The starting design is a 69-residue minibinder of three helices, modelled against a largely helical surface of a Hikeshi-like domain-containing protein from Pentapetalae. All structures and binding effects described here are computed rather than measured.

Target sequence: MFGVVFPNRSFPMDISSFAQIDTTHWILDMNTFVEVCIFLLNGLSLPPEKALAVYIQSPGSPFLYCGAVAFGRPSAVLQLPWPDPGGQMQLTADAAPISAKIGVSVEDLASLPSLDVAAEKRIERLALKVGENLFNFMQSFCGVDGSKLVVPIDILDRWFKKFQERSKRDPEYLKGFAL

Starting binder sequence: SSFSRRRILLIVILGFFEALEDGDYSRETMIRRAVEYMRAASRSGLSDEEIIERAERRIEELLERRRRR

Backbone model:
Amino acid sequence: MFGVVFPNRSFPMDISSFAQIDTTHWILDMNTFVEVCIFLLNGLSLPPEKALAVYIQSPGSPFLYCGAVAFGRPSAVLQLPWPDPGGQMQLTADAAPISAKIGVSVEDLASLPSLDVAAEKRIERLALKVGENLFNFMQSFCGVDGSKLVVPIDILDRWFKKFQERSKRDPEYLKGFAL
Amino acid sequence: SSFSRRRILLIVILGFFEALEDGDYSRETMIRRAVEYMRAASRSGLSDEEIIERAERRIEELLERRRRR
Repeated sequence: MFGVVFPNRSFPMDISSFAQIDTTHWILDMNTFVEVCIFLLNGLSLPPEKALAVYIQSPGSPFLYCGAVAFGRPSAVLQLPWPDPGGQMQLTADAAPISAKIGVSVEDLASLPSLDVAAEKRIERLALKVGENLFNFMQSFCGVDGSKLVVPIDILDRWFKKFQERSKRDPEYLKGFAL
Repeated sequence: SSFSRRRILLIVILGFFEALEDGDYSRETMIRRAVEYMRAASRSGLSDEEIIERAERRIEELLERRRRR
């Protein structure tokens, strides 16, 4: 049904490497790798309305949702947001060095909030950075009239043109929005 | 890569401009719009180049509408 590889850390694995909990759930004990590549082996084993959802679990914590693959997006590299590597998990490392888990489950595609949680969190942070840049630009050209911001009619044209020109000419410009 | 970063930023900009075109200036709505467009792009199967082209074209359309007002 599916395969997994931890980029630069493992050979590819298939469903047989997982412990099957029931007809729709699989678990693998793992090291706390920062990413996983998950892929469907073919389009016939998973109905179009279903997805393979990926979760991680640190010892003593609930499973955290990471993202999913489905017929419309049959493969992905998902970032795995493990808690602090030197945190609570290390308190028992002598007893259980590979106690972390990755889980895969079949779920309704429509019920999932996102196909890539880490990417959505990055988008939220980038949106805040872009918003700050845009509003600072607007404030530099306008006054305030009561509770309203008064800007030139072409303010968005000016900002977008500046963005396009700088992104072409300065490779470091786009890095200023990275988090 | 810079190409991947540009794709993401254009999607965020598109979400902001769509929210402003609708007359909604709240940060929460602008962020929600950007996330919605990223979800759609992630589920689309389109290449990064196609996503960039569509985002730029849509942004220019929104800017043109605002100029006509």

Helix 1 of the binder lays Leu9, Leu10, Ile13 and Phe17 against an aromatic patch formed by target Trp159, Phe160 and Phe163. Helix 2 runs along the target from Glu120 to Leu128, with binder Arg39 forming a salt bridge to Glu120. Helix 3 covers target Leu156, Asp157 and Phe160. Each mutant is compared with its parent, the best design up to that point.

The F16I mutant looks like an improvement in predicted binding. In the starting design, Phe16 on binder helix 1 rests against target Gly131 and Leu134, whereas Ile16 contacts Val130 instead. The position stays hydrophobic, and the shorter, branched side chain may fit more easily against this target helix than the ring does. F16I is carried forward.

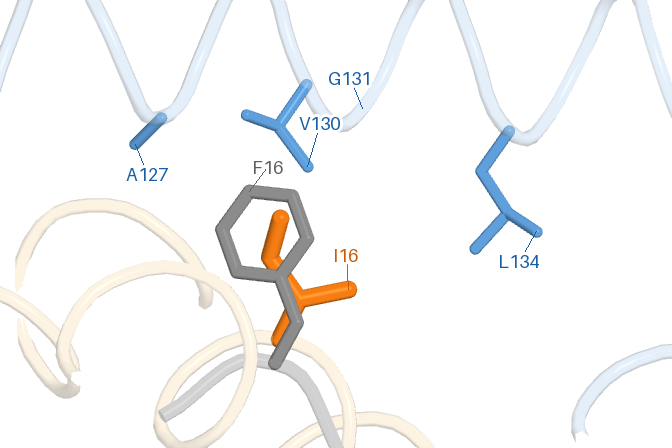
The F16I edit, with the old side chain in gray, the new one in orange, and target Ala127, Val130, Gly131 and Leu134 in blue. Dashes in these pictures mark polar contacts in a single prediction; the text goes by what most predictions agree on, which may be fewer bonds.

Within binder helix 3, the R67Y edit decreases predicted affinity for the target. Arg67 forms a salt bridge with target Asp157. Tyr67 hydrogen-bonds to the same aspartate and also touches target Asp154, but it carries no charge. A neutral ring is probably a poorer partner than a cation for this acidic patch, and Arg67 is retained.

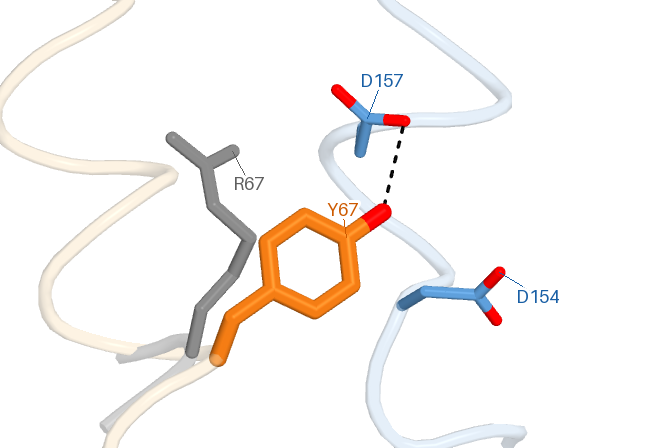
The R67Y edit beside target Asp154 and Asp157.

The binder with A34H is predicted to underperform the parent. Ala34, on helix 2, only grazes target Ile123 and Ala127, and histidine makes fuller contact with both. However, binder Arg27 and Ile31 lose contact with target Leu128, and binder Arg39 loses its salt bridge to Glu120, although Arg27 gains one to target Glu124. The larger side chain seems to disturb the seating of helix 2, and the edit is dropped.

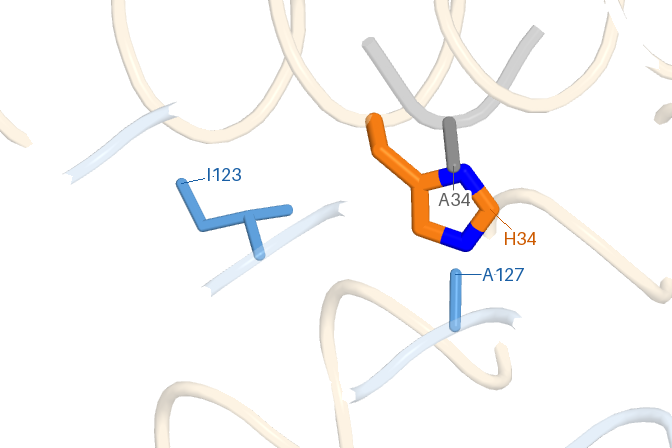
The A34H edit with target Ile123 and Ala127.

For F17L, predicted affinity is greatly diminished relative to the parent. Phe17, on binder helix 1, lies against target Leu156, Trp159 and Phe160, while leucine reaches only Leu156. The lost contact between aromatic rings is the likely cause, suggesting that hydrophobicity alone is insufficient here. Phe17 stays.

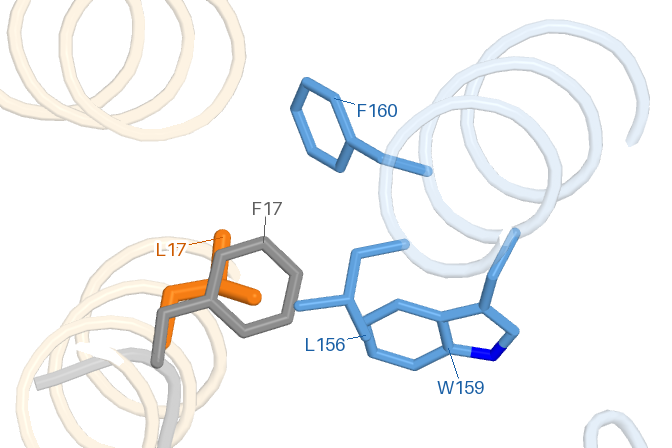
The F17L edit with target Leu156, Trp159 and Phe160.

With E56A, the modelled hold of the binder on the target loosens sharply. Glu56, on helix 3, only brushes target Gln164, and alanine makes no consistent target contact. Elsewhere, binder Val35 loses contact with target Glu120. These small differences do not explain so large an effect, though the glutamate might help to stabilize the arginine-rich binder itself. The parent is kept.

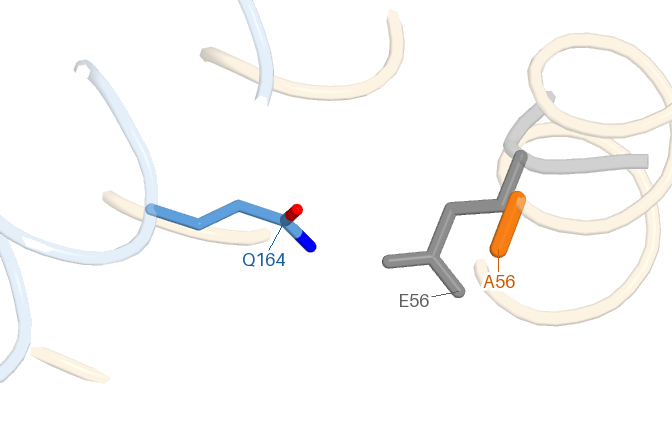
The E56A edit near target Gln164.

Taken on its own, R27F is predicted to disfavor binding strongly. In the parent, Arg27 on binder helix 2 leans against target Leu128. The mutant cannot be placed on the target with confidence, so its contacts are unknown. Although a phenyl ring might seem a natural partner for leucine, it does not substitute for arginine here, and the edit is discarded.

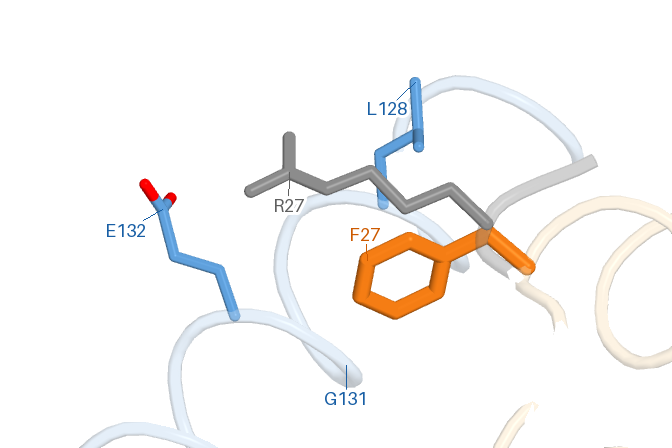
The R27F edit with target Leu128, Gly131 and Glu132.

The R27E mutant looks like a large step backward in predicted binding. It reverses the charge of the binder residue that meets target Leu128, and again no reliable binding geometry emerges. Repulsion from nearby acidic target residues such as Glu124 is conceivable, but could not account for the phenylalanine result. The parent is unchanged.

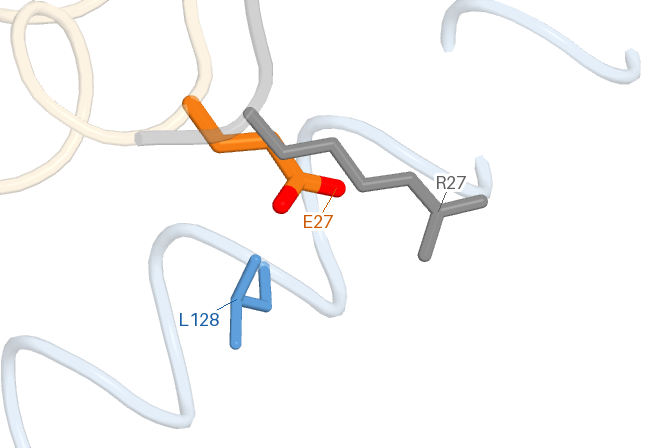
The R27E edit beside target Leu128.

The binder with R27A is expected to fall far short of the parent. Alanine removes most of the side chain that reaches target Leu128, and the position of this mutant on the target is also uncertain. Since aromatic, acidic and small replacements all fare badly, the site probably depends on the length of arginine, its positive charge, or both. Arg27 is retained.

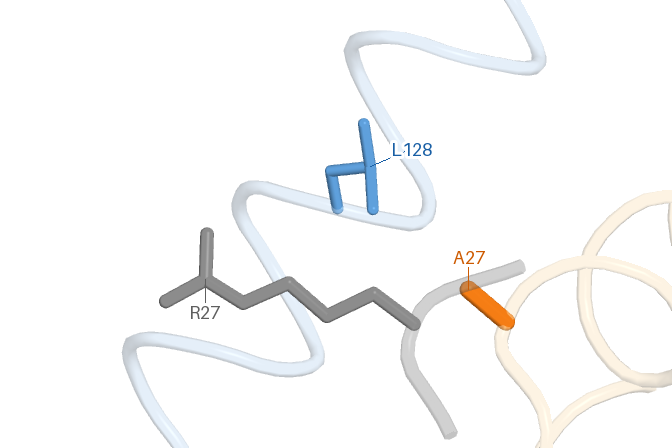
The R27A edit beside target Leu128.

For M38E, computed affinity is greatly improved over the parent. Met38, on binder helix 2, contacts target Ile123, and Glu38 does the same without forming a new salt bridge. Binder Arg5 meanwhile loses contact with target Leu174, so the contacts do not explain the gain. One possibility is that glutamate covers Ile123 with its methylene groups while its carboxylate offsets some of the binder's positive charge. M38E joins F16I in the parent.

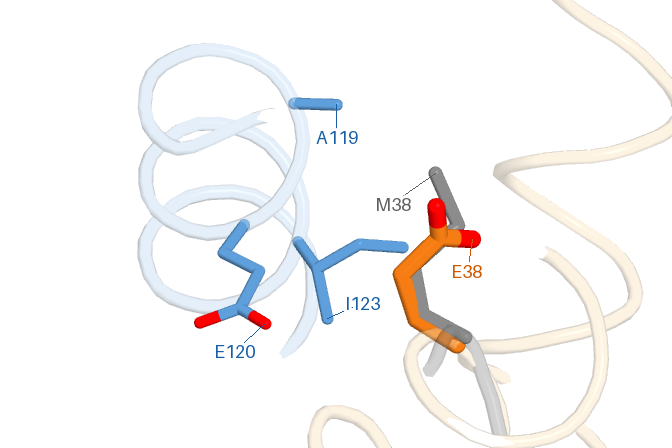
The M38E edit with target Ala119, Glu120 and Ile123.

With F17L and E38L together, the predicted grip on the target weakens greatly. In the parent, binder Phe17 meets target Leu156, Trp159 and Phe160, and binder Glu38 meets Ile123; the double mutant yields no trustworthy arrangement to compare. F17L is already very damaging alone in the earlier parent and may suffice to explain the result, leaving the effect of E38L undetermined. Neither edit is kept.

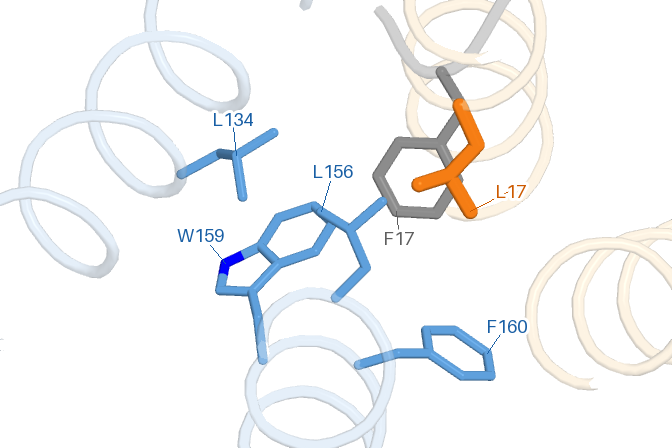
The F17L edit of the double mutant, with target Leu134, Leu156, Trp159 and Phe160.

Taken together, I8E and I31Q appear to favor binding in the model. On binder helix 1, Ile8 touches target Arg122 and Ile123, whereas Glu8 forms a salt bridge with Arg122 and lies against Ile123 and Leu126. On helix 2, Gln31 preserves the contacts of Ile31 with target Glu124 and Leu128 and adds a hydrogen bond to the Glu124 backbone. Binder Arg5 also regains target Leu174, and binder Val35 reaches Glu124. Both edits add a polar interaction while preserving packing, which plausibly helps, but neither can be credited separately. Both are carried forward.

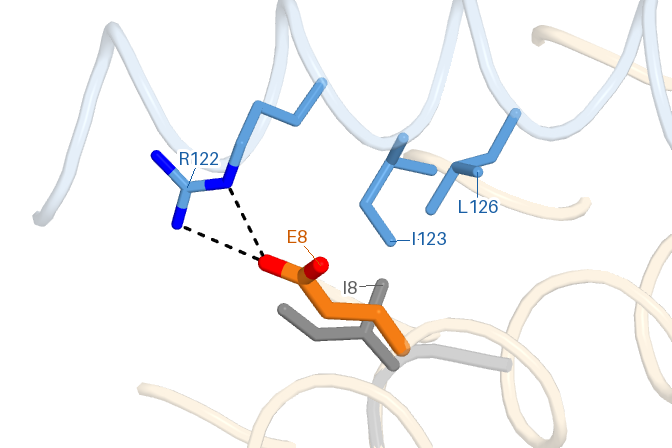
The I8E edit with target Arg122, Ile123 and Leu126.

The mutant combining R39M and R43L looks like a setback for predicted binding. On binder helix 2, Arg39 forms a salt bridge with target Glu120, while Arg43 hydrogen-bonds to the backbone of target Leu112 and touches Leu115. In their place, Met39 contacts Leu115, and Leu43 contacts Leu109 and Leu115. Binder Val35 also picks up target Ile123. The new hydrophobic contacts apparently do not repay the lost polar ones, though the cost cannot be divided between the edits. Both arginines stay.

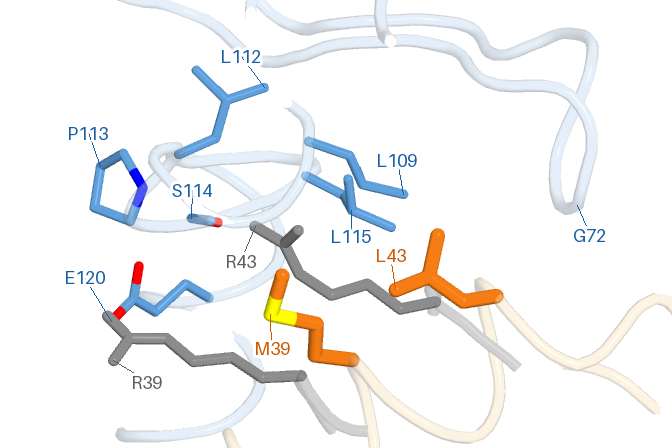
The R39M and R43L edits, with target residues including Leu109, Leu112, Leu115 and Glu120.

Within binder helix 2, the V35R edit leaves computed affinity about the same. Val35 sits against target Glu120 and Glu124, and arginine keeps the Glu120 contact while forming a salt bridge with Glu124. The cost of desolvating and ordering a long, charged side chain may cancel the benefit of the ion pair. The parent keeps Val35.

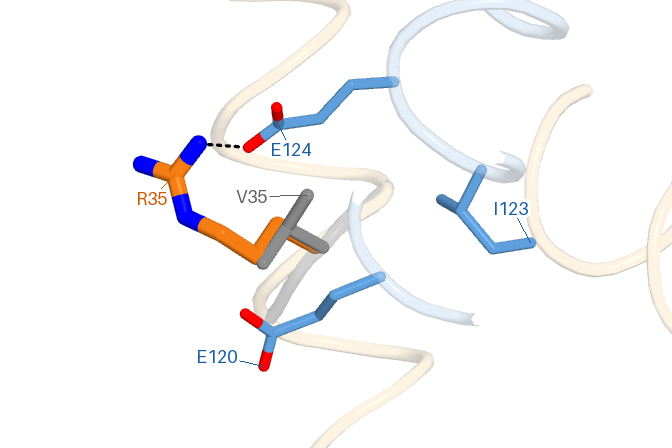
The V35R edit with target Glu120, Ile123 and Glu124.

The binder with L10Y roughly matches the parent in predicted affinity. Leu10, on helix 1, contacts target Phe160, and tyrosine extends to Phe163 as well. Binder Glu56 also gains a hydrogen bond to target Gln164. The site seems to have room for a ring, but the added contacts bring no clear advantage, and the edit is not adopted.

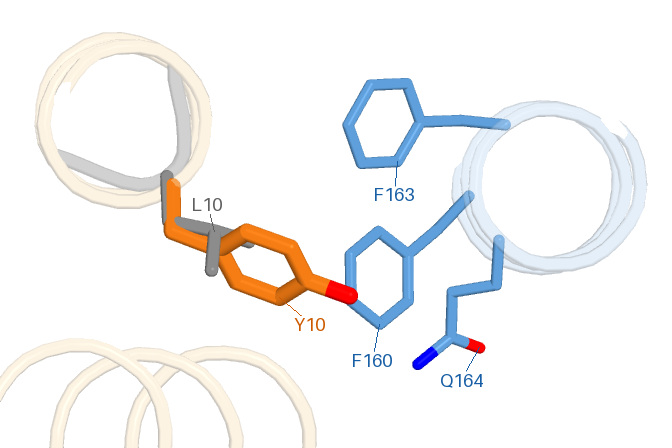
The L10Y edit with target Phe160, Phe163 and Gln164.

With I13L and L20K, both on binder helix 1, the modelled hold on the target loosens. Leu13 meets target Trp159, Phe160 and Phe163 as Ile13 does, and Lys20 meets target Leu156 as Leu20 does. Along the same helix, however, binder Arg5, Glu8 and Leu9 lose target Leu174, Leu126 and Phe177, respectively, while binder Ile11 gains Ile123. Altered branching at position 13 may shift the helix, or a charge at position 20 may suit its nonpolar neighbor poorly; this mutant does not distinguish the two. Neither edit is kept.

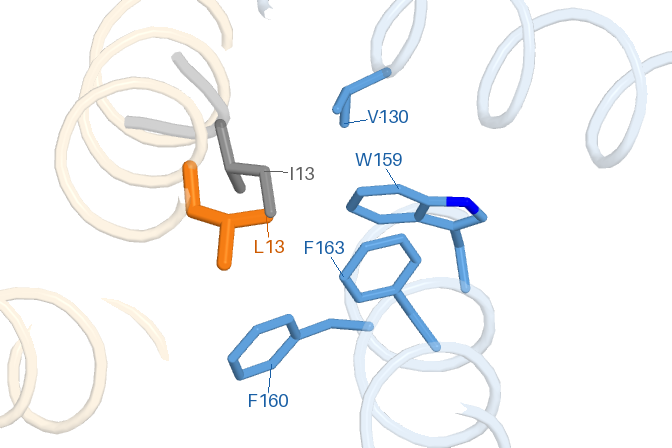
The I13L edit with target Val130, Trp159, Phe160 and Phe163.

The best design overall carries I8E, F16I, I31Q and M38E. It is predicted to bind far better than the starting design, and its interface is modelled with confidence.

Final binder sequence: SSFSRRRELLIVILGIFEALEDGDYSRETMQRRAVEYERAASRSGLSDEEIIERAERRIEELLERRRRR

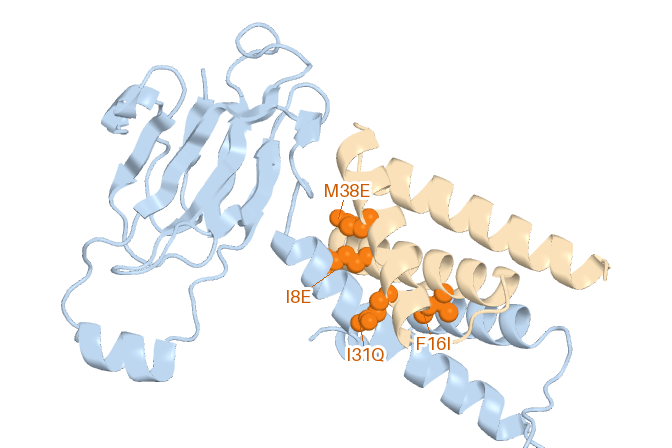
The final complex, with the target in pale blue, the binder in pale orange, and side chains that differ from the start as orange spheres.

Against this target, the predictions favor a hydrophobic center bordered by complementary polar residues. Binder Leu9, Ile13, Phe17, Ile59 and Leu63 cover the target's aromatic patch. Position 17 prefers phenylalanine to leucine, position 16 prefers isoleucine to phenylalanine, and position 10 accepts leucine or tyrosine. Around this center, the predictions favor glutamate over methionine at binder position 38 and, as a pair, Glu8 facing target Arg122 with Gln31 at the target Glu124 backbone. They also favor keeping binder Arg67 against target Asp157, the Arg39 and Arg43 pair against target Glu120 and the adjacent loop, and binder Arg27 and Glu56, which matter more than their modest contacts suggest. They disfavor the bulk of histidine at position 34, the combination of I13L and L20K, and the exchange of existing salt bridges for uncharged packing.